A tryptophan on a helix, among loops rich in tyrosine, is the landmark of this site on an Immunity protein 45 domain-containing protein from Rhizobiaceae. The binder facing it is a helical minibinder of 75 residues. Every structure and outcome here reflects how a prediction model sees the interface, and none comes from a lab measurement.

Target: MQKLIELNFEAIARGAIFRVRGQYPYENVVDFMVVETSVSERPLGIMVATGYSAGHTFVRPPPEAILTGTKMLSTAWLKENWAEWIYPACPVGEVFFLEHYPAPEL

Starting binder: QSRRERKIQKKRGLPMILMLKFALKRMKKRAKSPESKAKFRSYRGEAKRIIKEIKAGNEAANEDLEELLEAVQLQ

Modelled complex:
Amino acid sequence: MQKLIELNFEAIARGAIFRVRGQYPYENVVDFMVVETSVSERPLGIMVATGYSAGHTFVRPPPEAILTGTKMLSTAWLKENWAEWIYPACPVGEVFFLEHYPAPEL
Amino acid sequence: QSRRERKIQKKRGLPMILMLKFALKRMKKRAKSPESKAKFRSYRGEAKRIIKEIKAGNEAANEDLEELLEAVQLQ
């Protein structure tokens, strides 16, 4: 499972997952998912995808977080702003990245 | 089944309180003008009221919490 800080591409599409060690009151492992929003100035949000909080969009990154000319999250902005905007209880160096949710076998 | 519902509300509400406090801290840091500082103080006051109501068991305050978090997120 790749770490966020190891990414070498400049943009992160909706559906991507940031997997972190959660601290109380979250569960021990938390997935945050990049989602679209209905707010035109903030086209992307970060939604909790696991546990009791699943479905909750808890932050809508500012316009400078969007890679110019796209509807994608800037990788550089995210690495630099993780602690201020997303989840400082997990250091940015410990954040795992998935391009999409890997559906388990049935 | 009030016990299950109370557990779910607590499990959802506590992370939202944490994120609201985090968002307010960011808003305070970024508030430079008298207008933005006044808006920060207003949101901080509302947050204190809502958290107090949640601790007192007012379930309707969870909706107020979510609305306030969304408003602060856009600052």
């Amino acid at each position: 499972m790749q770490k966020l800080i190891e990414l070498n591409f400049e943009a992160i599409a909706r559906g991507a997952i940031f997997r972190v060690r959660g601290q109380y009151p979250y569960e021990n492992v938390v997935d945050f998912m990049v989602v679209e929003t209905s707010v035109s100035e903030r086209p992307l949000g970060i939604m909790v995808a696991t546990g009791y909080s699943a479905g909750h969009t808890f932050v809508r990154p500012p316009p400078e977080a969007i890679l110019t000319g796209t509807k994608m999250l800037s990788t550089a902005w995210l690495k630099e702003n993780w602690a201020e905007w997303i989840y400082p209880a997990c250091p940015v160096g410990e954040v795992f990245f998935l391009e999409h949710y890997p559906a388990p076998e049935l | 089944q009030s016990r299950r519902e109370r557990k779910i509300q607590k499990k959802r509400g506590l992370p939202m309180i944490l994120m609201l406090k985090f968002a307010l801290k960011r808003m305070k840091k970024r508030a430079k003008s008298p207008e933005s500082k006044a808006k920060f103080r207003s949101y901080r006051g509302e947050a204190k009221r809502i958290i107090k109501e949640i601790k007192a068991g007012n379930e309707a305050a969870n909706e107020d919490l979510e609305e306030l978090l969304e408003a602060v997120q856009l600052q």

The binder's first helix runs from the target's Tyr52, past Pro25 and Tyr26, to that tryptophan, Trp85. Its third helix meets the target's Arg42 and the loop from Thr57 to Arg60. Each candidate is compared with the baseline, the best design so far.

## Candidate 1

Q: What do P15N and F22W do together?

A: Predicted binding is much weaker. The binder's Asn15 keeps proline's contacts and adds a hydrogen bond to target Ser53. However, where Phe22 lies against the target's Glu84, Trp85, Ile86 and Pro88, Trp22 meets only Tyr87. The larger ring may fit poorly, though either swap could be responsible.

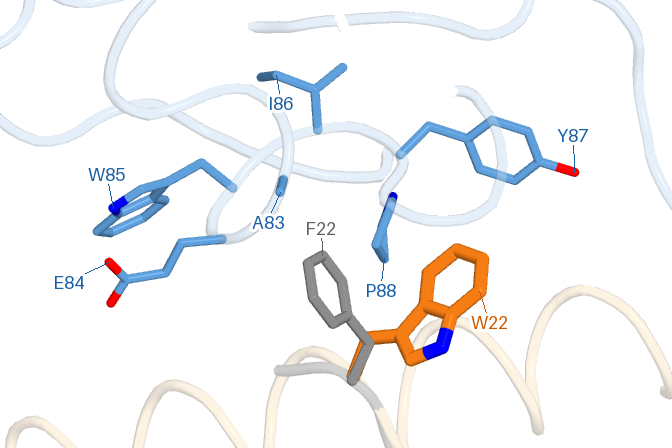
F22W beside target residues Ala83 to Pro88, with the old side chain gray, the new one orange and the target's residues blue. Only one of the repeated predictions is pictured each time, with dashes for its possible hydrogen bonds; the text counts only contacts that most of the models share.

## Candidate 2

Q: How does L14I fare with R26M?

A: The pair is computed to be very unfavorable, and the binder cannot be placed reliably. In the baseline, Leu14 rests on target Pro25, while Arg26 lies along target Glu84 and Trp85 and hydrogen bonds to the Glu84 backbone. Methionine cannot donate that bond, which may contribute.

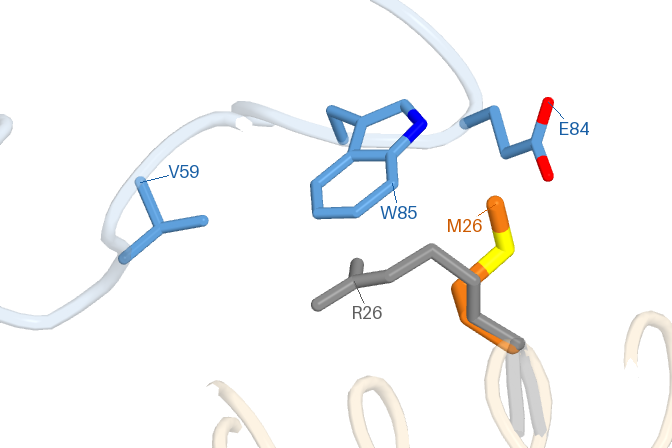
R26M, overlaid on the baseline's pose, with target Val59, Glu84 and Trp85.

## Candidate 3

Q: What about P15V with Q73W?

A: Predicted affinity is lower. The binder's Val15 adds contact with target Ser53. Trp73 keeps glutamine's hydrogen bond to the target's Phe58 backbone but loses those to Arg42, Thr57 and Arg60. The new packing may not repay the lost polar contacts.

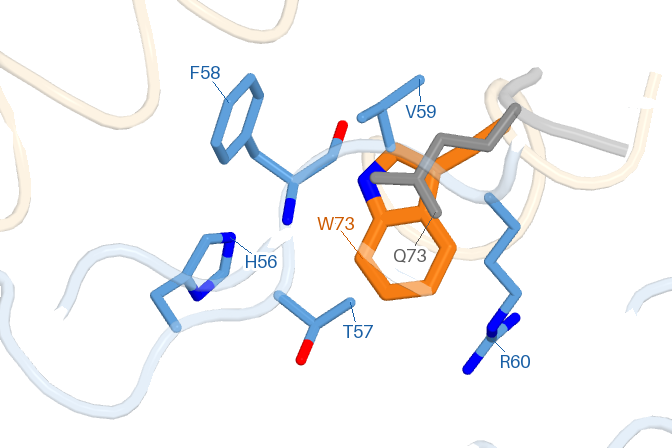
Q73W beside target residues His56 to Arg60.

## Candidate 4

Q: What happens with R12H and R26M?

A: The modelled interaction gets far weaker, with no dependable docking position. Both original arginines donate hydrogen bonds to the target's backbone, Arg12 at Tyr52 and Arg26 at Glu84. Histidine's shorter reach and methionine's lack of a donor are plausible causes.

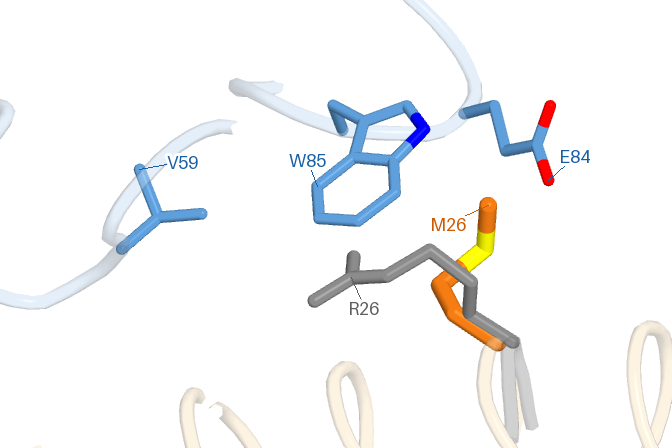
R26M, superimposed on the baseline's pose, near target Val59, Glu84 and Trp85.

## Candidate 5

Q: How do two aromatic swaps, R12F and Q73Y, compare?

A: Predicted affinity is much lower, and the binder's placement becomes uncertain. Its Arg12 and Gln73 both hydrogen bond to target backbone in the baseline. Rigid rings may be poor substitutes for these flexible, polar side chains.

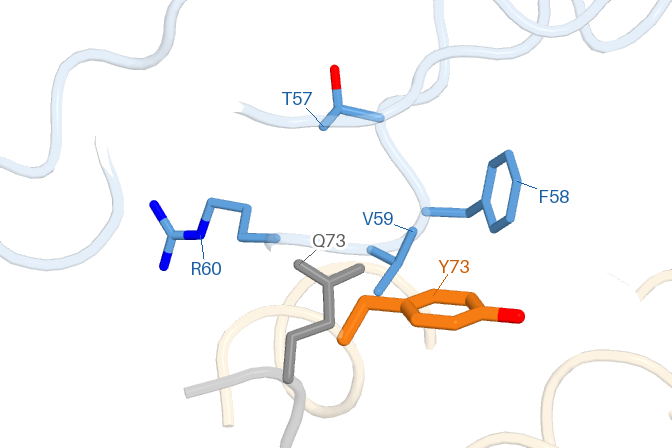
Q73Y with target Thr57, Phe58, Val59 and Arg60.

## Candidate 6

Q: What comes of M16L plus R26L?

A: Predicted binding is far weaker, and no trustworthy arrangement emerges. The swaps replace Met16, which touches target His56, and Arg26, with its bond to target Glu84. Losing Arg26 is a recurring suspect, although it is never changed alone.

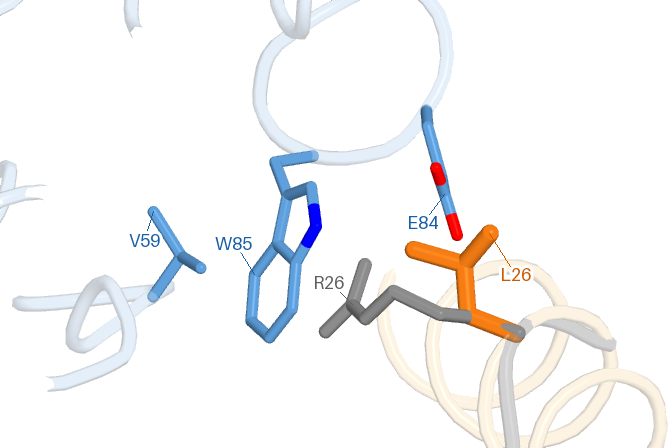
R26L, laid onto the baseline's pose, with target Val59, Glu84 and Trp85.

## Candidate 7

Q: What does R30G do alone?

A: The swap is computed to be unfavorable. The binder's Arg30 leans on target Trp85, whereas Gly30 makes no lasting contact. Lost packing could explain this, and glycine may also loosen the helix.

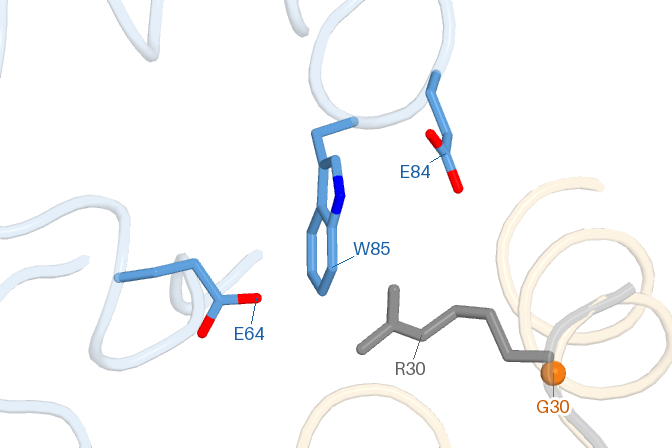
R30G near target Glu64, Glu84 and Trp85.

## Candidate 8

Q: What is the effect of L18M?

A: Predicted binding is stronger. The binder's Leu18 only grazes target Pro25, but Met18 settles against both Pro25 and Tyr26. Its flexible, nonpolar chain probably adapts better to those rings. L18M enters the baseline.

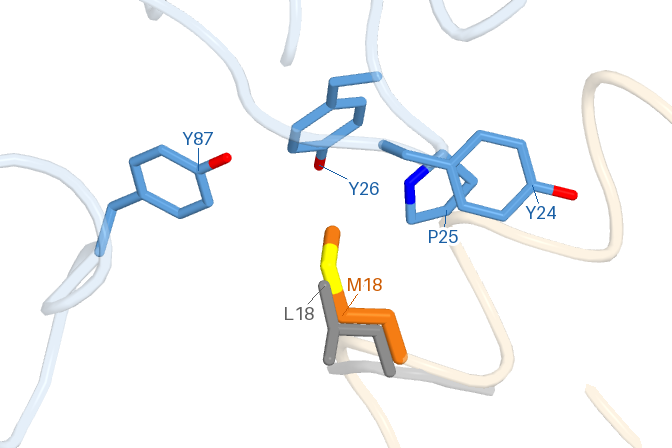
L18M with target Tyr24, Pro25, Tyr26 and Tyr87.

## Candidate 9

Q: How does P15G fare with F22M?

A: The modelled interaction gets stronger. In place of proline's packing, the binder's Gly15 makes a backbone hydrogen bond to target Tyr26, perhaps because glycine allows a closer approach. Met22 leaves phenylalanine's patch for target Phe58.

Elsewhere, the binder's Arg12 and Met19 gain contact with target His56, Arg26 moves its bond from the target's Glu84 backbone to that of Trp85, and Gln73 loses some packing. Neither swap can claim sole credit, and both carry forward.

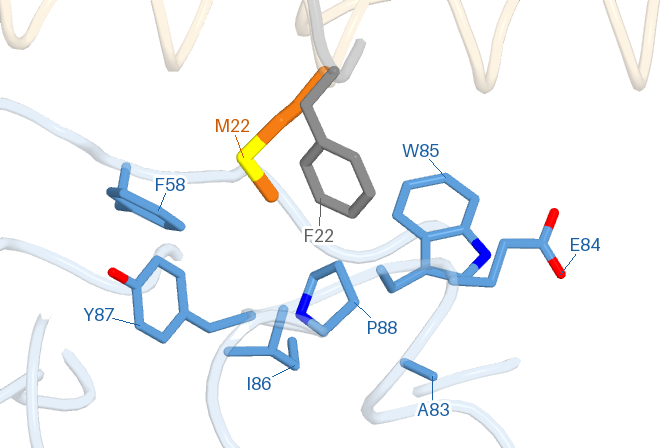
F22M with target Phe58 and residues Ala83 to Pro88.

## Candidate 10

Q: What follows from K7E and R30K?

A: Predicted affinity is much lower. The binder's Lys7 brushes target Tyr52, and Arg30 now brushes target Glu64 and Trp85, but neither replacement holds a contact. Some new packing appears elsewhere, while Gly15 loses its bond to target Tyr26, and Met19 and Met22 lose target His56 and Phe58 respectively. Changes at the edge seem able to disturb the center.

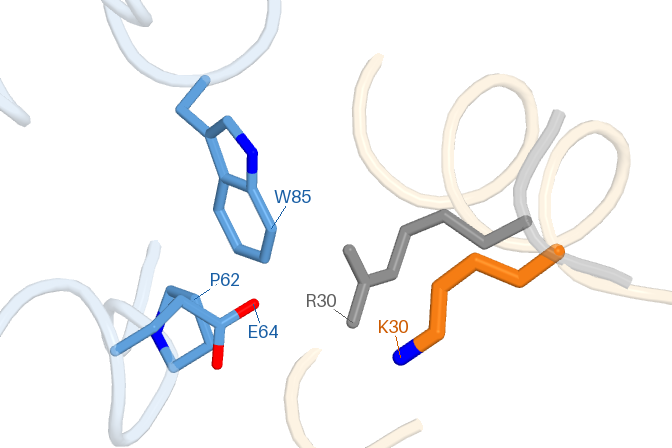
R30K near target Pro62, Glu64 and Trp85.

## Candidate 11

Q: What about K7G and R30Q at the same positions?

A: This pair is computed to be unfavorable. The binder's Gly7 gives up a faint touch on target Tyr52, and Gln30 still skims target Trp85. Such small contact changes do not explain the result.

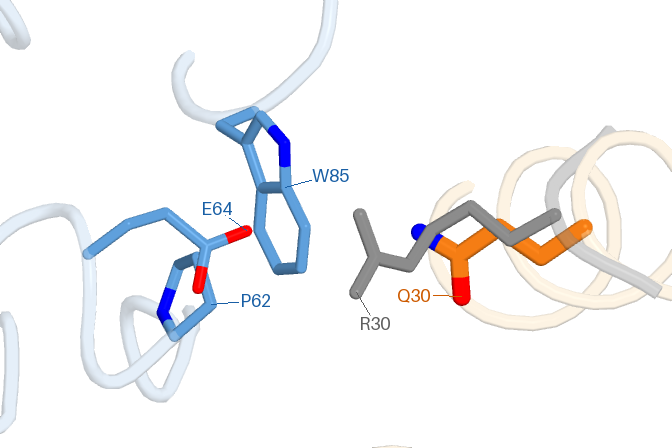
R30Q near target Pro62, Glu64 and Trp85.

## Candidate 12

Q: What do M18V and R41E do together?

A: Predicted affinity is higher. The binder's Val18 keeps methionine's contacts with target Pro25 and Tyr26, while position 41, on the second helix, has no stable contact before or after. Met22 gains target Ile86 and Pro88, Arg26 regains its bond to target Glu84, and Gln73 loses packing against target Arg60.

Compact valine may let the helix seat better, but the charge reversal could matter too. Both swaps join the baseline.

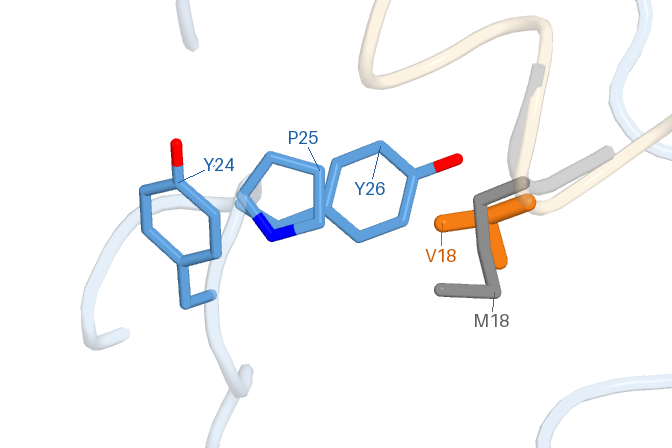
M18V beside target Tyr24, Pro25 and Tyr26.

## Candidate 13

Q: How does V18L fare with R30M?

A: The modelled interaction gets much weaker. The binder's Leu18 keeps target Tyr26 but loses Pro25. Met30 removes a positive charge close to target Arg42, which might be expected to help, yet it finds no lasting contact. Either swap could account for the drop.

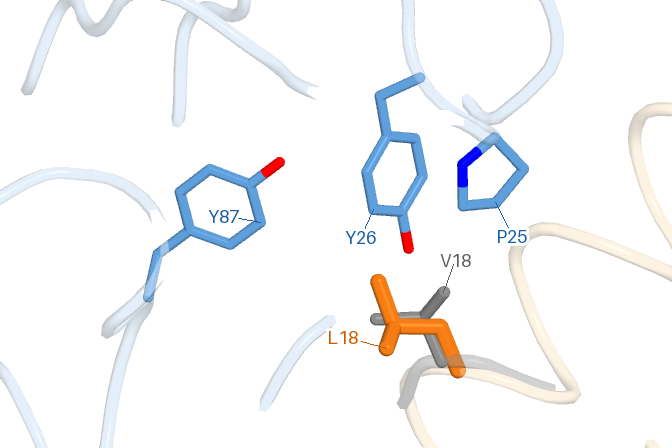
V18L with target Pro25, Tyr26 and Tyr87.

## Candidate 14

Q: What happens with K11T and L74Q?

A: Predicted binding is weaker. The binder's Thr11 still meets target Tyr52 but lacks lysine's hydrogen bond to the Pro25 backbone, probably because it is too short. Polar Gln74 gives up leucine's packing against target Val39 and Arg60, and neighboring Gln73 loses its bond to that arginine.

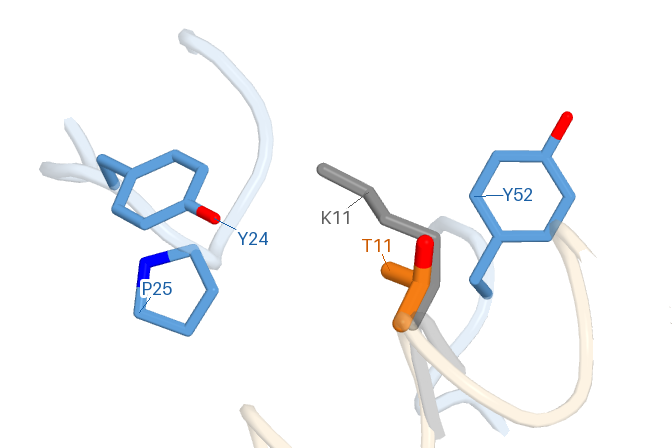
K11T near target Tyr24, Pro25 and Tyr52.

## Candidate 15

Q: What comes of M19L plus R26Y?

A: The combination is computed to be highly unfavorable, leaving the binder's position unresolved. In the baseline, Met19 sits against target His56 and Phe58, and Arg26 bonds to the target backbone at Glu84 and Trp85. Branched leucine may fit less well, and tyrosine is unlikely to reproduce arginine's bonding.

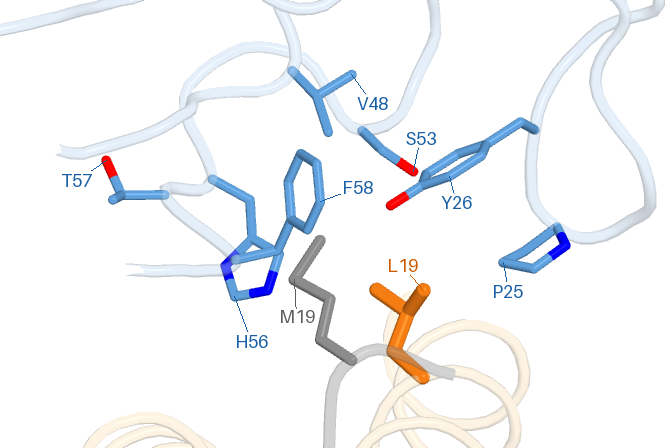
M19L among target residues including Tyr26, His56 and Phe58.

## Candidate 16

Q: How do G15M and Q75D compare?

A: Predicted affinity is far lower. The binder's Met15 touches target Pro25, Tyr26, Tyr52 and Ser53, but glycine's backbone bond disappears and Met22 loses target Phe58. Asp75 drops a marginal contact with target Arg42. Bulk at position 15 may wedge the helix away even as it adds contacts.

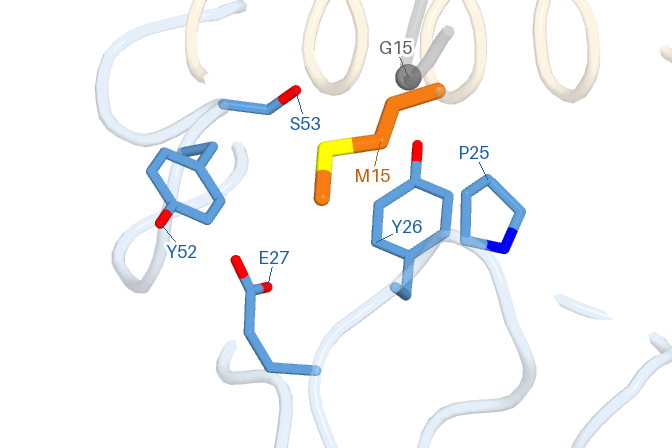
G15M with target Pro25, Tyr26, Glu27, Tyr52 and Ser53.

## Candidate 17

Q: What does K7H do alone?

A: Predicted binding is essentially unchanged. The binder's His7 lies against target Tyr52 and hydrogen bonds to it, where Lys7 hardly makes contact. The contacts do not explain why this brings no gain, and the baseline keeps lysine.

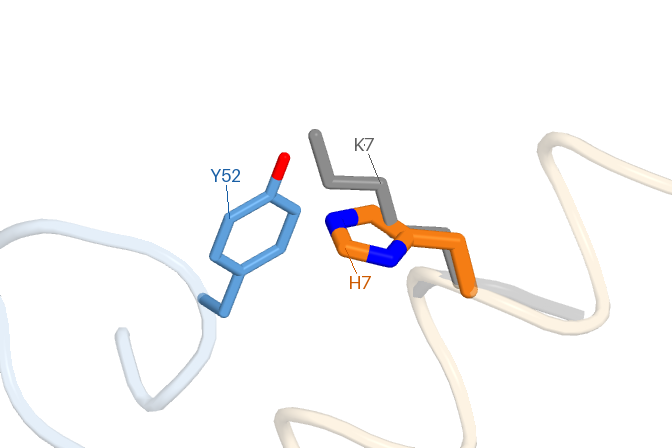
K7H beside target Tyr52.

## The resulting design

Candidate 12 is the best overall, with much stronger predicted binding than the start. It carries P15G, L18V (by way of methionine), F22M and R41E.

Final binder: QSRRERKIQKKRGLGMIVMLKMALKRMKKRAKSPESKAKFESYRGEAKRIIKEIKAGNEAANEDLEELLEAVQLQ

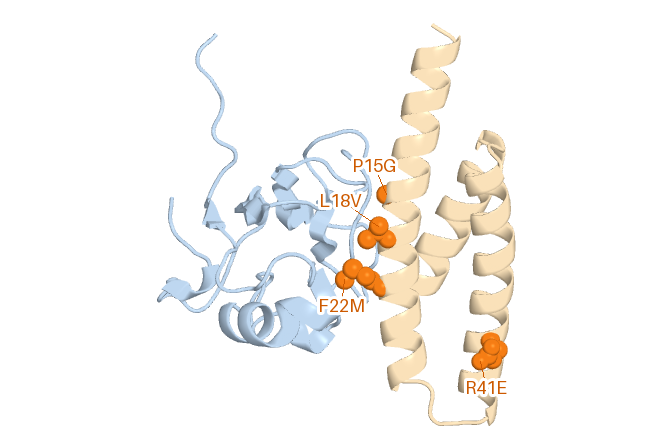
The final complex, with the target pale blue, the binder pale orange and side chains that differ from the start as orange spheres.

## What this target wants

The predictions favor a helix that fits closely against the target's Pro25 and Tyr26, with glycine at binder position 15 and a nonpolar side chain at 18, valine or methionine, that reaches both rings. Flexible methionines at 16, 19 and 22 cover the target's His56, Phe58, Ile86 and Pro88.

Around this center, the favored design uses long polar side chains to hydrogen bond to the target's backbone: the binder's Lys11, Arg12, Arg26 and Gln73. Its Leu74 adds nonpolar packing, and Arg30 is worth keeping despite its modest contacts, since every candidate replacing it has lower predicted affinity.

The predictions argue against bulk at binder position 15, tryptophan at 22, aromatic rings at 12 or 73, and especially the loss of Arg26. Most of these swaps come in pairs, so the preferences at individual positions remain inferences.